# Editing a minibinder against an archaeal DUF4352 domain-containing protein

Target, a DUF4352 domain-containing protein from Archaea: MKAYTPLVLILMMTACLSGCTGDPDFGANISVTGVVADSDADFCGDEDEGTHCDTLTVSIEVTGESDFSTNMFYWEAVADDGSITSAPWVNGPDACAAGFTCEVTLDFDVADGAQLVELRWNNIFDEVDCEISGVY

Starting minibinder: SLLKRILNKFLEKLRRGRIVKKMKFKQGLISKKFFERIMKVIEEAIDVLENMDNYSDEEVLRKLKKLMRKFDKHALEEFRANQ

The two are predicted to dock like this:
Amino acid sequence: MKAYTPLVLILMMTACLSGCTGDPDFGANISVTGVVADSDADFCGDEDEGTHCDTLTVSIEVTGESDFSTNMFYWEAVADDGSITSAPWVNGPDACAAGFTCEVTLDFDVADGAQLVELRWNNIFDEVDCEISGVY
Amino acid sequence: SLLKRILNKFLEKLRRGRIVKKMKFKQGLISKKFFERIMKVIEEAIDVLENMDNYSDEEVLRKLKKLMRKFDKHALEEFRANQ
């Protein structure tokens, strides 16, 4: 067995990095903690259009002074073919107050054969942008 | 147009969201106060989108921005009330 394990563990840990920019009082640690490809979610897109559901589990630790919104309007995910999917179903709380940690699942409509590689939270109305990497 | 396709997907999600919120209210998972307030916001957003051809794209986005800020406010109030 080659000494492969320490490098793999480091790569796995770095794949869950997150960060927010914009509002100086805004702060959240956002990480994708689980991925179910081709999930059995009820409210994704239309299966007749060559798409399926992927479900992401997301942990949100709100460390700054500003509250975090989980509003479906603010979520985007990027697939490995370069396409962007938006407006996922959000399961769990619709908000997460400052000082709390919350968990949500996001059900994205993904083209058959594509794999999600990036999650974004982008509140374009308040000019806050969080890029979360390490998706599946 | 590309924007209209995106907004129609949002409309579909809002229509289904009415059903989900009604189910959560019947199951006791959300308060009556939150249910009534959030359903009003959802219905207003649906109305804007169903009639979006009567507005410029800029007016539609401005109306949706205000409604999503109301949505966020009500969601935060419900979260805090449940702590």
């Amino acid at each position: 067995m080659k000494a492969y394990t320490p490098l793999v563990l480091i790569l796995m840990m770095t794949a869950c990095l997150s960060g927010c920019t914009g509002d100086p009082d805004f702060g959240a640690n956002i990480s994708v903690t689980g991925v179910v490809a081709d999930s059995d979610a009820d409210f994704c897109g239309d299966e007749d259009e060559g798409t399926h559901c992927d479900t992401l589990t997301v942990s949100i630790e709100v460390t700054g002074e500003s509250d975090f919104s989980t509003n479906m309007f603010y979520w985007e995910a990027v697939a490995d073919d370069g396409s962007i999917t938006s407006a996922p179903w959000v399961n769990g709380p619709d908000a997460c107050a400052a000082g709390f940690t919350c968990e949500v699942t996001l059900d994205f409509d993904v083209a058959d054969g594509a794999q999600l590689v990036e999650l974004r939270w982008n509140n374009i109305f308040d000019e806050v942008d969080c890029e979360i990497s390490g998706v599946y | 147009s590309l924007l209209k396709r995106i907004l129609n997907k949002f409309l579909e999600k809002l229509r289904r969201g009415r059903i989900v919120k009604k189910m959560k209210f019947k199951q006791g998972l959300i308060s009556k106060k939150f249910f009534e307030r959030i359903m009003k916001v959802i219905e207003e957003a649906i109305d804007v989108l169903e009639n979006m051809d009567n507005y410029s794209d800029e007016e539609v986005l401005r109306k949706l921005k205000k409604l999503m800020r109301k949505f966020d406010k009500h969601a935060l109030e419900e979260f805090r009330a449940n702590q």

Nothing here rests on a binding experiment: every structure and every outcome is a computed prediction.

## Round 1: F34Y and E43D

Q: What do F34Y and E43D, both in the binder's second helix, do together?

A: Predicted binding is essentially unchanged. Binder Phe34 only grazes the target's Asp94, whereas tyrosine's hydroxyl allows a hydrogen bond to it. Binder position 43 makes no lasting target contact with either acid. The new bond brings the pair no visible gain, and the starting design remains the parent, the best design so far.

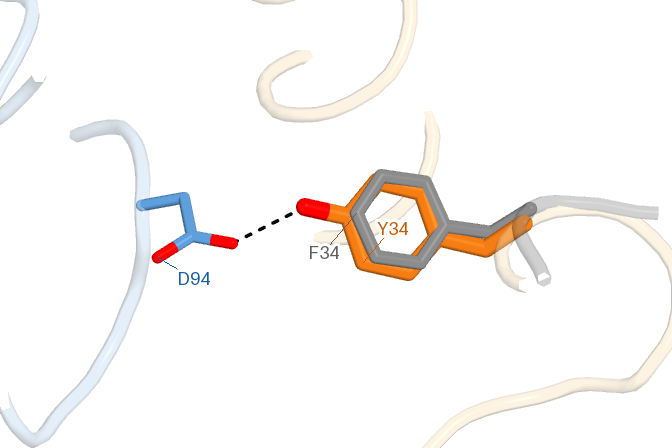
F34Y beside target Asp94, with the old side chain in gray, the new one in orange and target residues in blue. The close-ups each come from a single predicted structure, whose polar contacts are dashed; some don't hold up in repeat predictions, and the text doesn't count them.

## Round 2: R37N

Q: How does R37N, also in helix 2, fare?

A: Predicted binding is improved, and the edit is carried forward. Neither arginine nor asparagine holds a contact with the target here, so the contacts do not explain the gain.

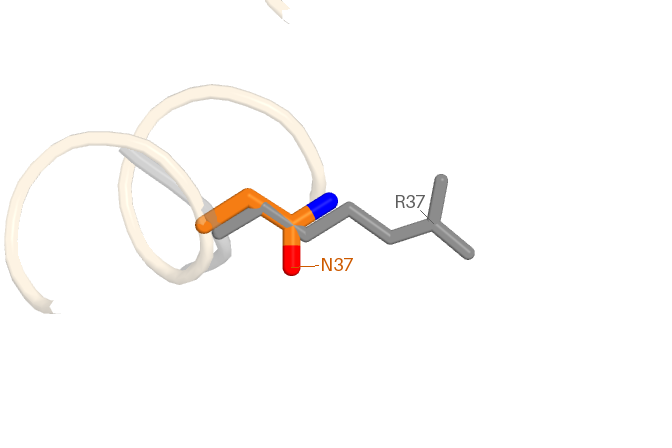
R37N, with no target residue near enough to draw.

## Round 3: R16W and L76V

Q: What comes of pairing R16W in helix 1 with L76V in helix 3?

A: The pair is computed to be highly favorable, and both edits enter the parent. Binder Arg16 lay against target Phe43; tryptophan reaches both Phe43 and Trp89, a plausible match of aromatic surfaces. At binder position 76, valine keeps leucine's contact with target Asp67 and trades Ala97 for Ala95, while binder Arg80 settles against Ala97. Neither edit can be credited alone.

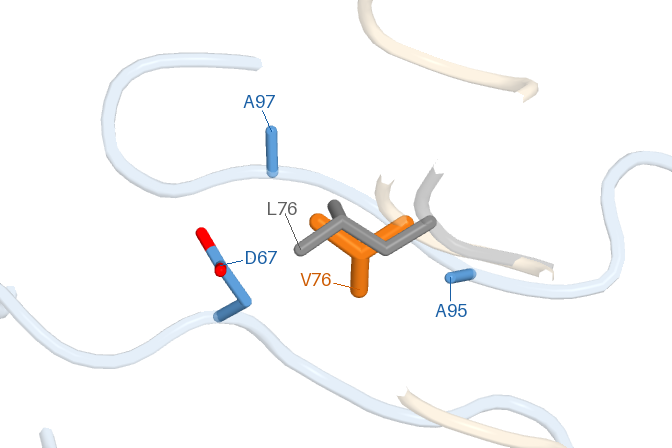
L76V among target Asp67, Ala95 and Ala97.

## Round 4: F79E

Q: What happens with F79E, near the end of helix 3?

A: Predicted binding is sharply reduced, so Phe79 stays. Its ring nestles among the target's Pro93, Ala95, Cys96, Ala97, Phe100 and Cys102. Glutamate retains only the alanines, and neighboring binder residues Val76 and Arg80 lose packing too. A charge seems a poor substitute for a ring on this nonpolar patch.

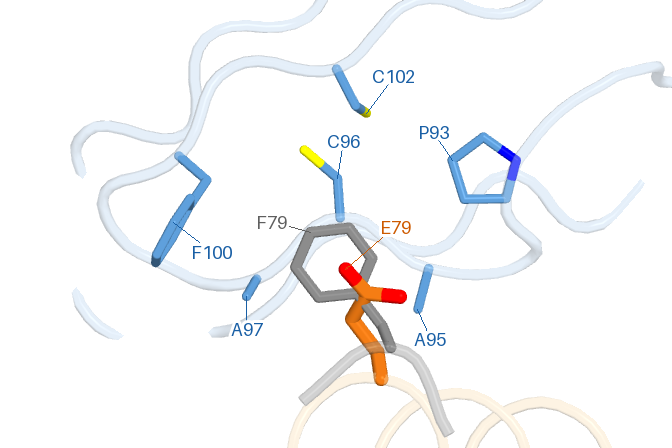
F79E with target Pro93, Ala95, Cys96, Ala97, Phe100 and Cys102.

## Round 5: L64M

Q: What is the effect of L64M in helix 3?

A: It leaves predicted binding about where it was. Methionine rests on target Phe73, which leucine merely brushed, but binder Asp72 loses its packing against target Tyr74. Either hydrophobic side chain appears acceptable, and the parent keeps Leu64.

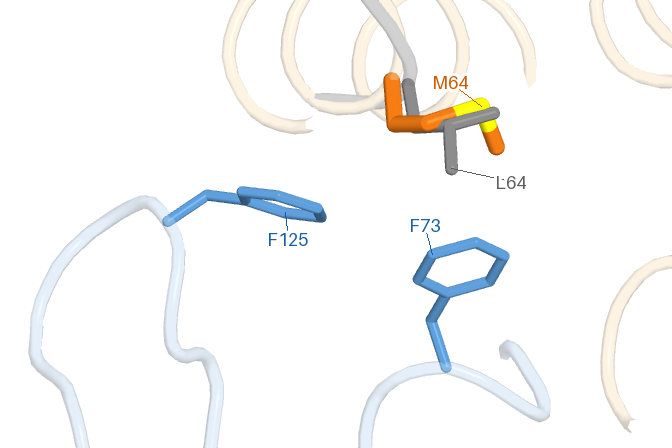
L64M near target Phe73 and Phe125.

## Round 6: R80M

Q: How does the design respond to R80M in helix 3?

A: The edit is computed to be strongly unfavorable and is dropped. Binder Arg80 forms a salt bridge with target Asp67 and leans on Ala97. Methionine keeps Ala97 and adds Phe100 but cannot pair with the acid. Binder Met68 and Asp72 also lose contacts, suggesting that the positive charge helps seat the helix.

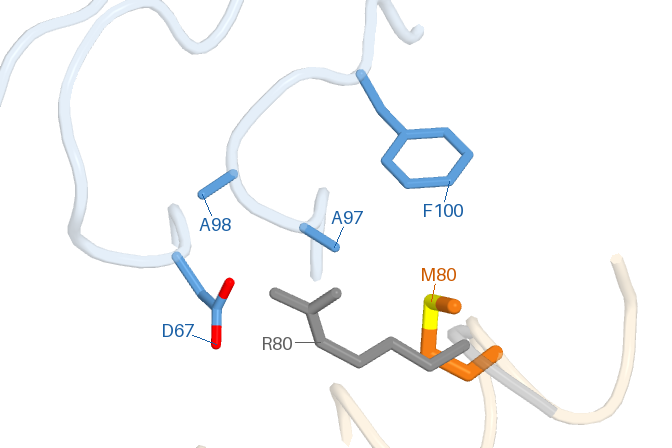
R80M with target Asp67, Ala97, Ala98 and Phe100.

## Round 7: V20E

Q: What does V20E do in helix 1?

A: Predicted binding is much reduced, and Val20 is retained. Both side chains touch target Trp89, but with glutamate the binder repositions, and its Phe10 and Lys13 let go of target Met72 and the Ala87 backbone. Pressing a carboxylate against an aromatic surface is probably costly, especially on a target already rich in acids.

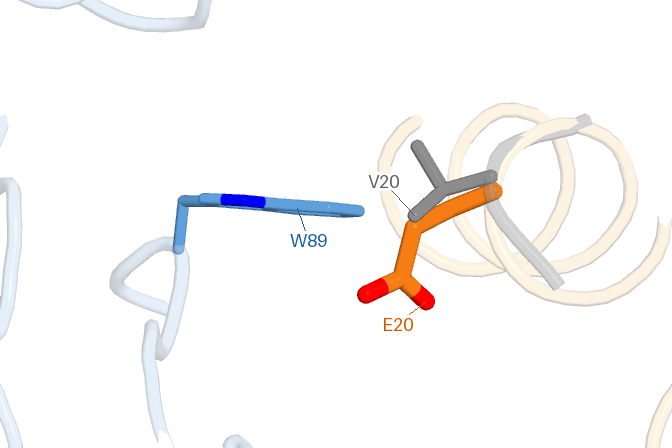
V20E against target Trp89.

## Round 8: E12F

Q: How does E12F in helix 1 turn out?

A: It is computed to be unfavorable, so the parent stands. Binder Glu12 sits near target Asp46, another negative charge. Phenylalanine removes that pairing and lies against the aspartate, but binder Lys13 loses target Trp89 and binder Asp72 loses packing with target Tyr74. An acid may simply be a poor partner for a greasy ring.

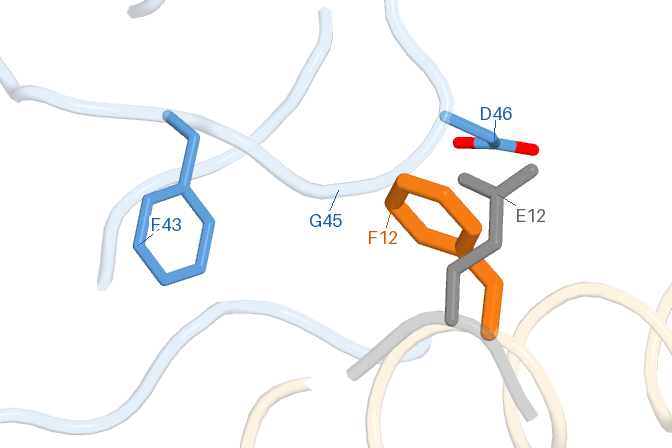
E12F near target Phe43, Gly45 and Asp46.

## Round 9: N37R

Q: What happens when N37R returns arginine to helix 2?

A: Predicted binding is effectively unchanged, and Asn37 stays. Again neither residue engages the target. The advantage seen in round 2 may therefore depend on the rest of the sequence, or may not be robust.

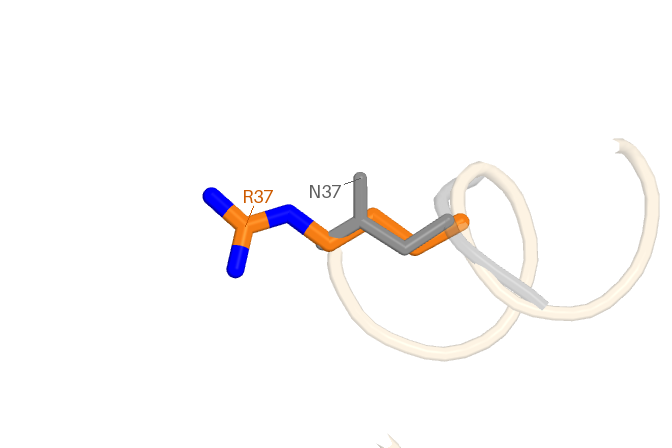
N37R, with no target residue within drawing range.

## Round 10: F34Y

Q: What does F34Y do on its own in the current parent?

A: Predicted binding is improved, and Tyr34 is carried forward. Where phenylalanine skimmed target Asp94, tyrosine both hydrogen-bonds to it and rests against it. The binder also resettles: its Phe10 and Lys13 leave target Met72, Phe10 finds target Phe125, and binder Leu14 meets target Phe73. The same bond brought no gain in round 1, so its value probably depends on the surrounding sequence.

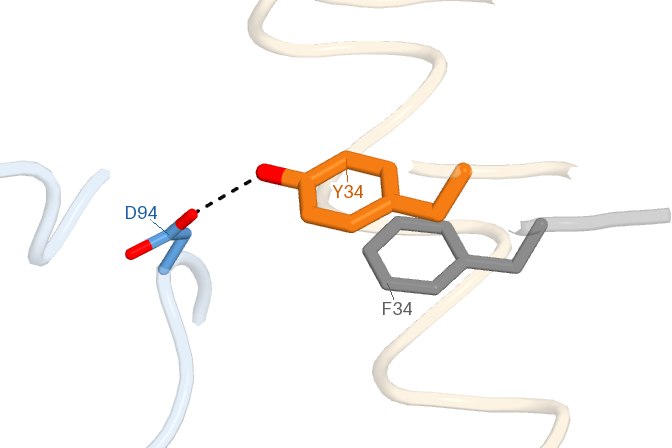
F34Y next to target Asp94.

## Round 11: Y34N

Q: How does Y34N compare at the same position?

A: With asparagine, predicted binding is reduced, so Tyr34 remains. The hydrogen bond and packing with target Asp94 both vanish, and helix 1 slips away from target Phe73 and Phe125. Asparagine can donate hydrogen bonds, but is probably too short to do so here.

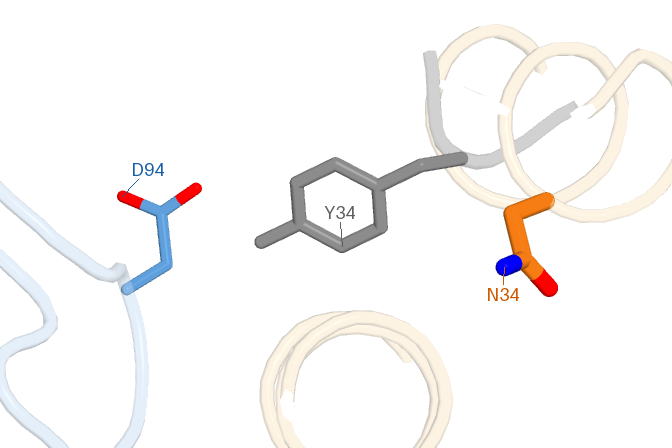
Y34N and target Asp94.

## Round 12: M68G

Q: What follows from M68G in the middle of helix 3?

A: The change is computed to be highly unfavorable and is discarded. Binder Met68 spans target Phe73 and Phe125, and glycine has no side chain to reach either. The binder moves, its Phe10 and Leu14 losing their grip on Phe125 and Phe73, respectively. An emptied hydrophobic contact is the likely cause, perhaps compounded by glycine's tendency to loosen helices.

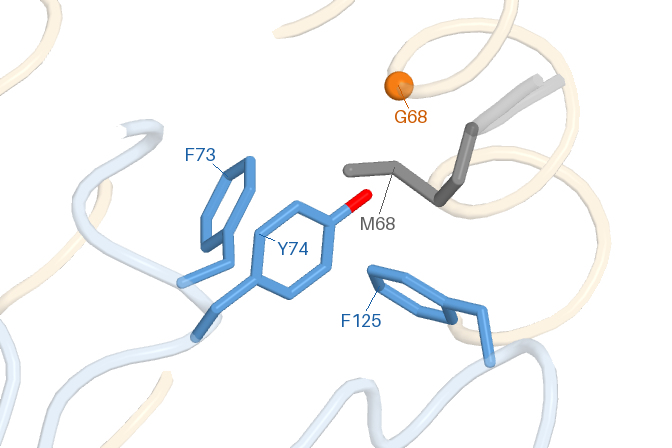
M68G with target Phe73, Tyr74 and Phe125.

## Round 13: K13R and L14A

Q: What do the adjacent helix 1 edits K13R and L14A do?

A: Together they leave predicted binding greatly reduced, and neither is kept. Binder Lys13 pairs with target Glu76 and touches Ala87. Arginine instead pairs with target Asp109, contacts Met72 and hydrogen-bonds to the backbones of Phe43 and Ala87. Alanine at binder position 14 gives up leucine's contact with target Phe73. The new polar bonds may not repay the lost packing, though the two edits cannot be separated.

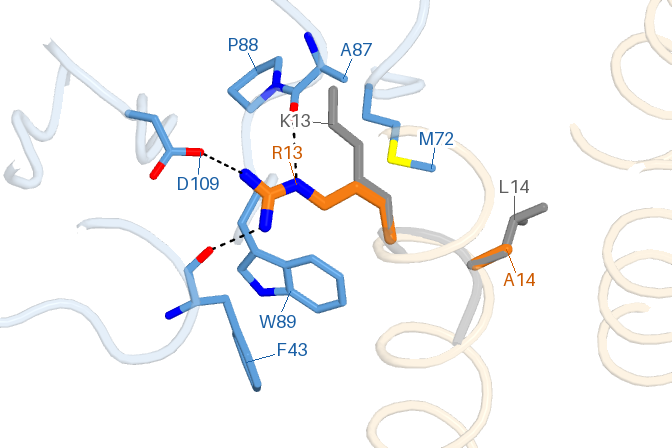
K13R and L14A, with the old binder overlaid on the new pose, near target Phe43, Met72, Ala87, Pro88, Trp89 and Asp109.

## Round 14: D72T

Q: What is the result of D72T in helix 3?

A: Predicted binding is heavily reduced, so Asp72 stays. This binder aspartate hydrogen-bonds to target Ser69 and Tyr74, despite lying near the similarly charged Asp126. Threonine removes that repulsion and holds on to Ser69, but loses the Tyr74 bond, and the binder shifts. A carboxylate accepting bonds from both residues seems worth its electrostatic cost.

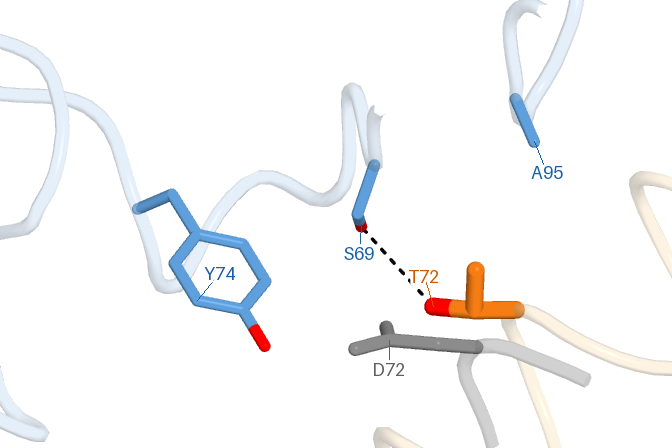
D72T with target Ser69, Tyr74 and Ala95.

## Round 15: F79K

Q: How does F79K play out in helix 3?

A: Lysine is computed to be very unfavorable, and Phe79 is retained. In place of the ring's broad contact, it only skims target Pro93, Ala95 and Ala97. Binder Arg80 gains a salt bridge to target Asp67, but that does not rescue the design. With both charges faring badly, this patch appears to need nonpolar bulk.

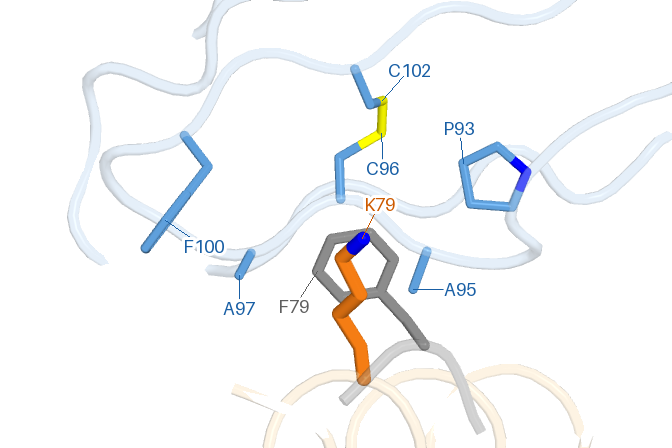
F79K among target Pro93, Ala95, Cys96, Ala97, Phe100 and Cys102.

## Round 16: L14S and K65R

Q: What happens when L14S in helix 1 accompanies K65R in helix 3?

A: Predicted binding is reduced by a wide margin, and both edits are dropped. Binder Arg65 keeps lysine's contact with target Phe125, adding a bond to its backbone and a salt bridge to Asp126. Binder Ser14, however, loses target Phe73, and the binder reorients. As in round 13, shrinking Leu14 is a plausible culprit, but it is never tested alone.

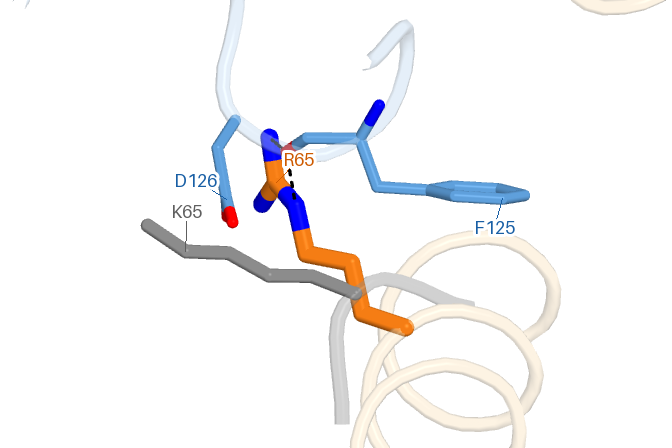
K65R beside target Phe125 and Asp126.

## Round 17: R80K

Q: What does R80K do near the tip of helix 3?

A: Predicted binding is nearly unchanged, and Arg80 stays. In this parent, arginine only brushes target Asp67, Ala97, Ala98 and Phe100, while lysine brushes just Ala97. Set beside R80M, this suggests that positive charge matters more than a particular contact, although the parents differ.

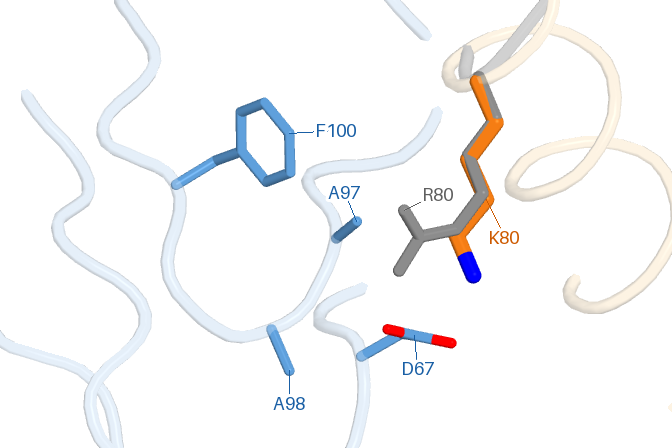
R80K near target Asp67, Ala97, Ala98 and Phe100.

## Round 18: W16I

Q: How does W16I in helix 1 fare?

A: The edit is computed to be roughly neutral, so the parent keeps Trp16. Tryptophan now lies against target Met72 and hydrogen-bonds to the Ala87 backbone. Isoleucine preserves only the Met72 contact, which implies that hydrophobic packing is enough here.

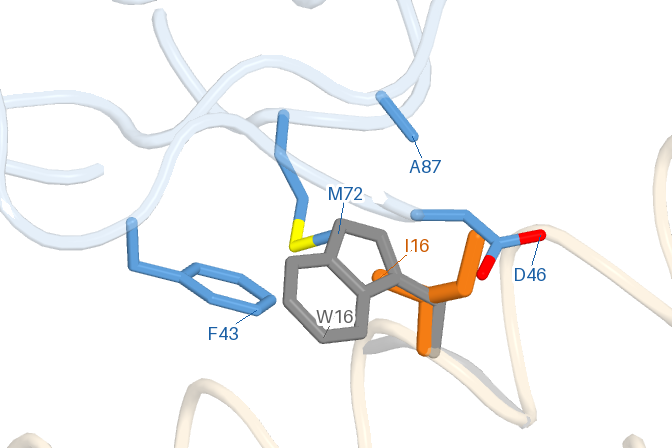
W16I with target Phe43, Asp46, Met72 and Ala87.

## Round 19: V76K

Q: What is the effect of V76K in helix 3?

A: Predicted binding is reduced, and Val76 is kept. Valine sits against target Asp67 and Ala95. Lysine forms a salt bridge with Asp67 but gives up Ala95, and binder Lys21 loses its hydrogen bond to target Asn71. The ion pair apparently does not make up for these losses.

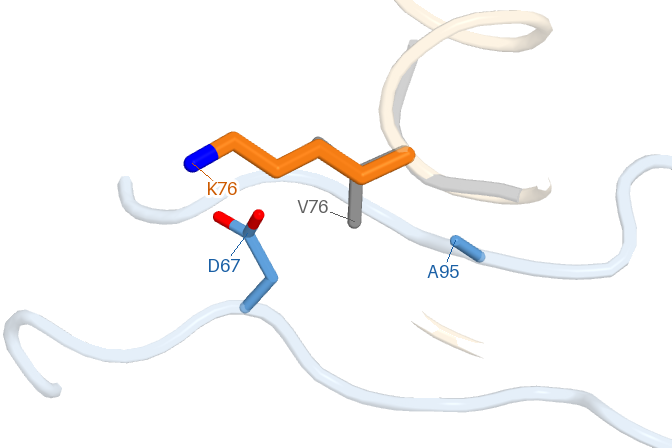
V76K with target Asp67 and Ala95.

## The final design

The best design overall is the round 10 parent, carrying R16W, F34Y, R37N and L76V. Its predicted binding is greatly improved over the start, and its interface is modelled with confidence.

Final sequence: SLLKRILNKFLEKLRWGRIVKKMKFKQGLISKKYFENIMKVIEEAIDVLENMDNYSDEEVLRKLKKLMRKFDKHAVEEFRANQ

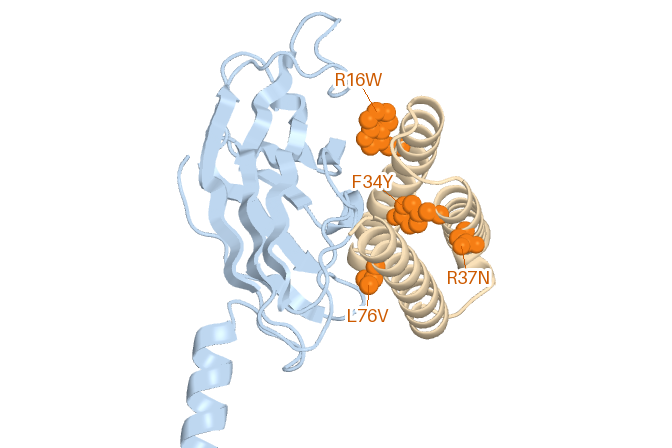
The final complex, with the target in pale blue, the binder in pale orange and side chains that differ from the start as orange spheres.

## What this target wants from a binder

The predictions favor nonpolar side chains on the target's hydrophobic patches, supplied by helices 1 and 3. Binder Phe79 covers the patch around target Pro93, Phe100 and Cys102, with a compact Val76 nearby. Binder Met68, joined by Phe10, Leu14 and Leu64, covers target Phe73 and Phe125. Binder Val20 meets target Met72 and Trp89, and either tryptophan or isoleucine serves at binder position 16.

The favored polar residues are specific: binder Asp72 for target Ser69 and Tyr74, binder Tyr34 with the reach to bond to target Asp94, and arginine or lysine at binder position 80, near target Asp67.

The predictions argue against glutamate at binder position 20, either charge at 79, lysine at 76, phenylalanine at 12, and shrinking Met68, Tyr34 or, probably, Leu14. Even on this acidic target, designs that gain a salt bridge while giving up hydrophobic packing are predicted to bind less well.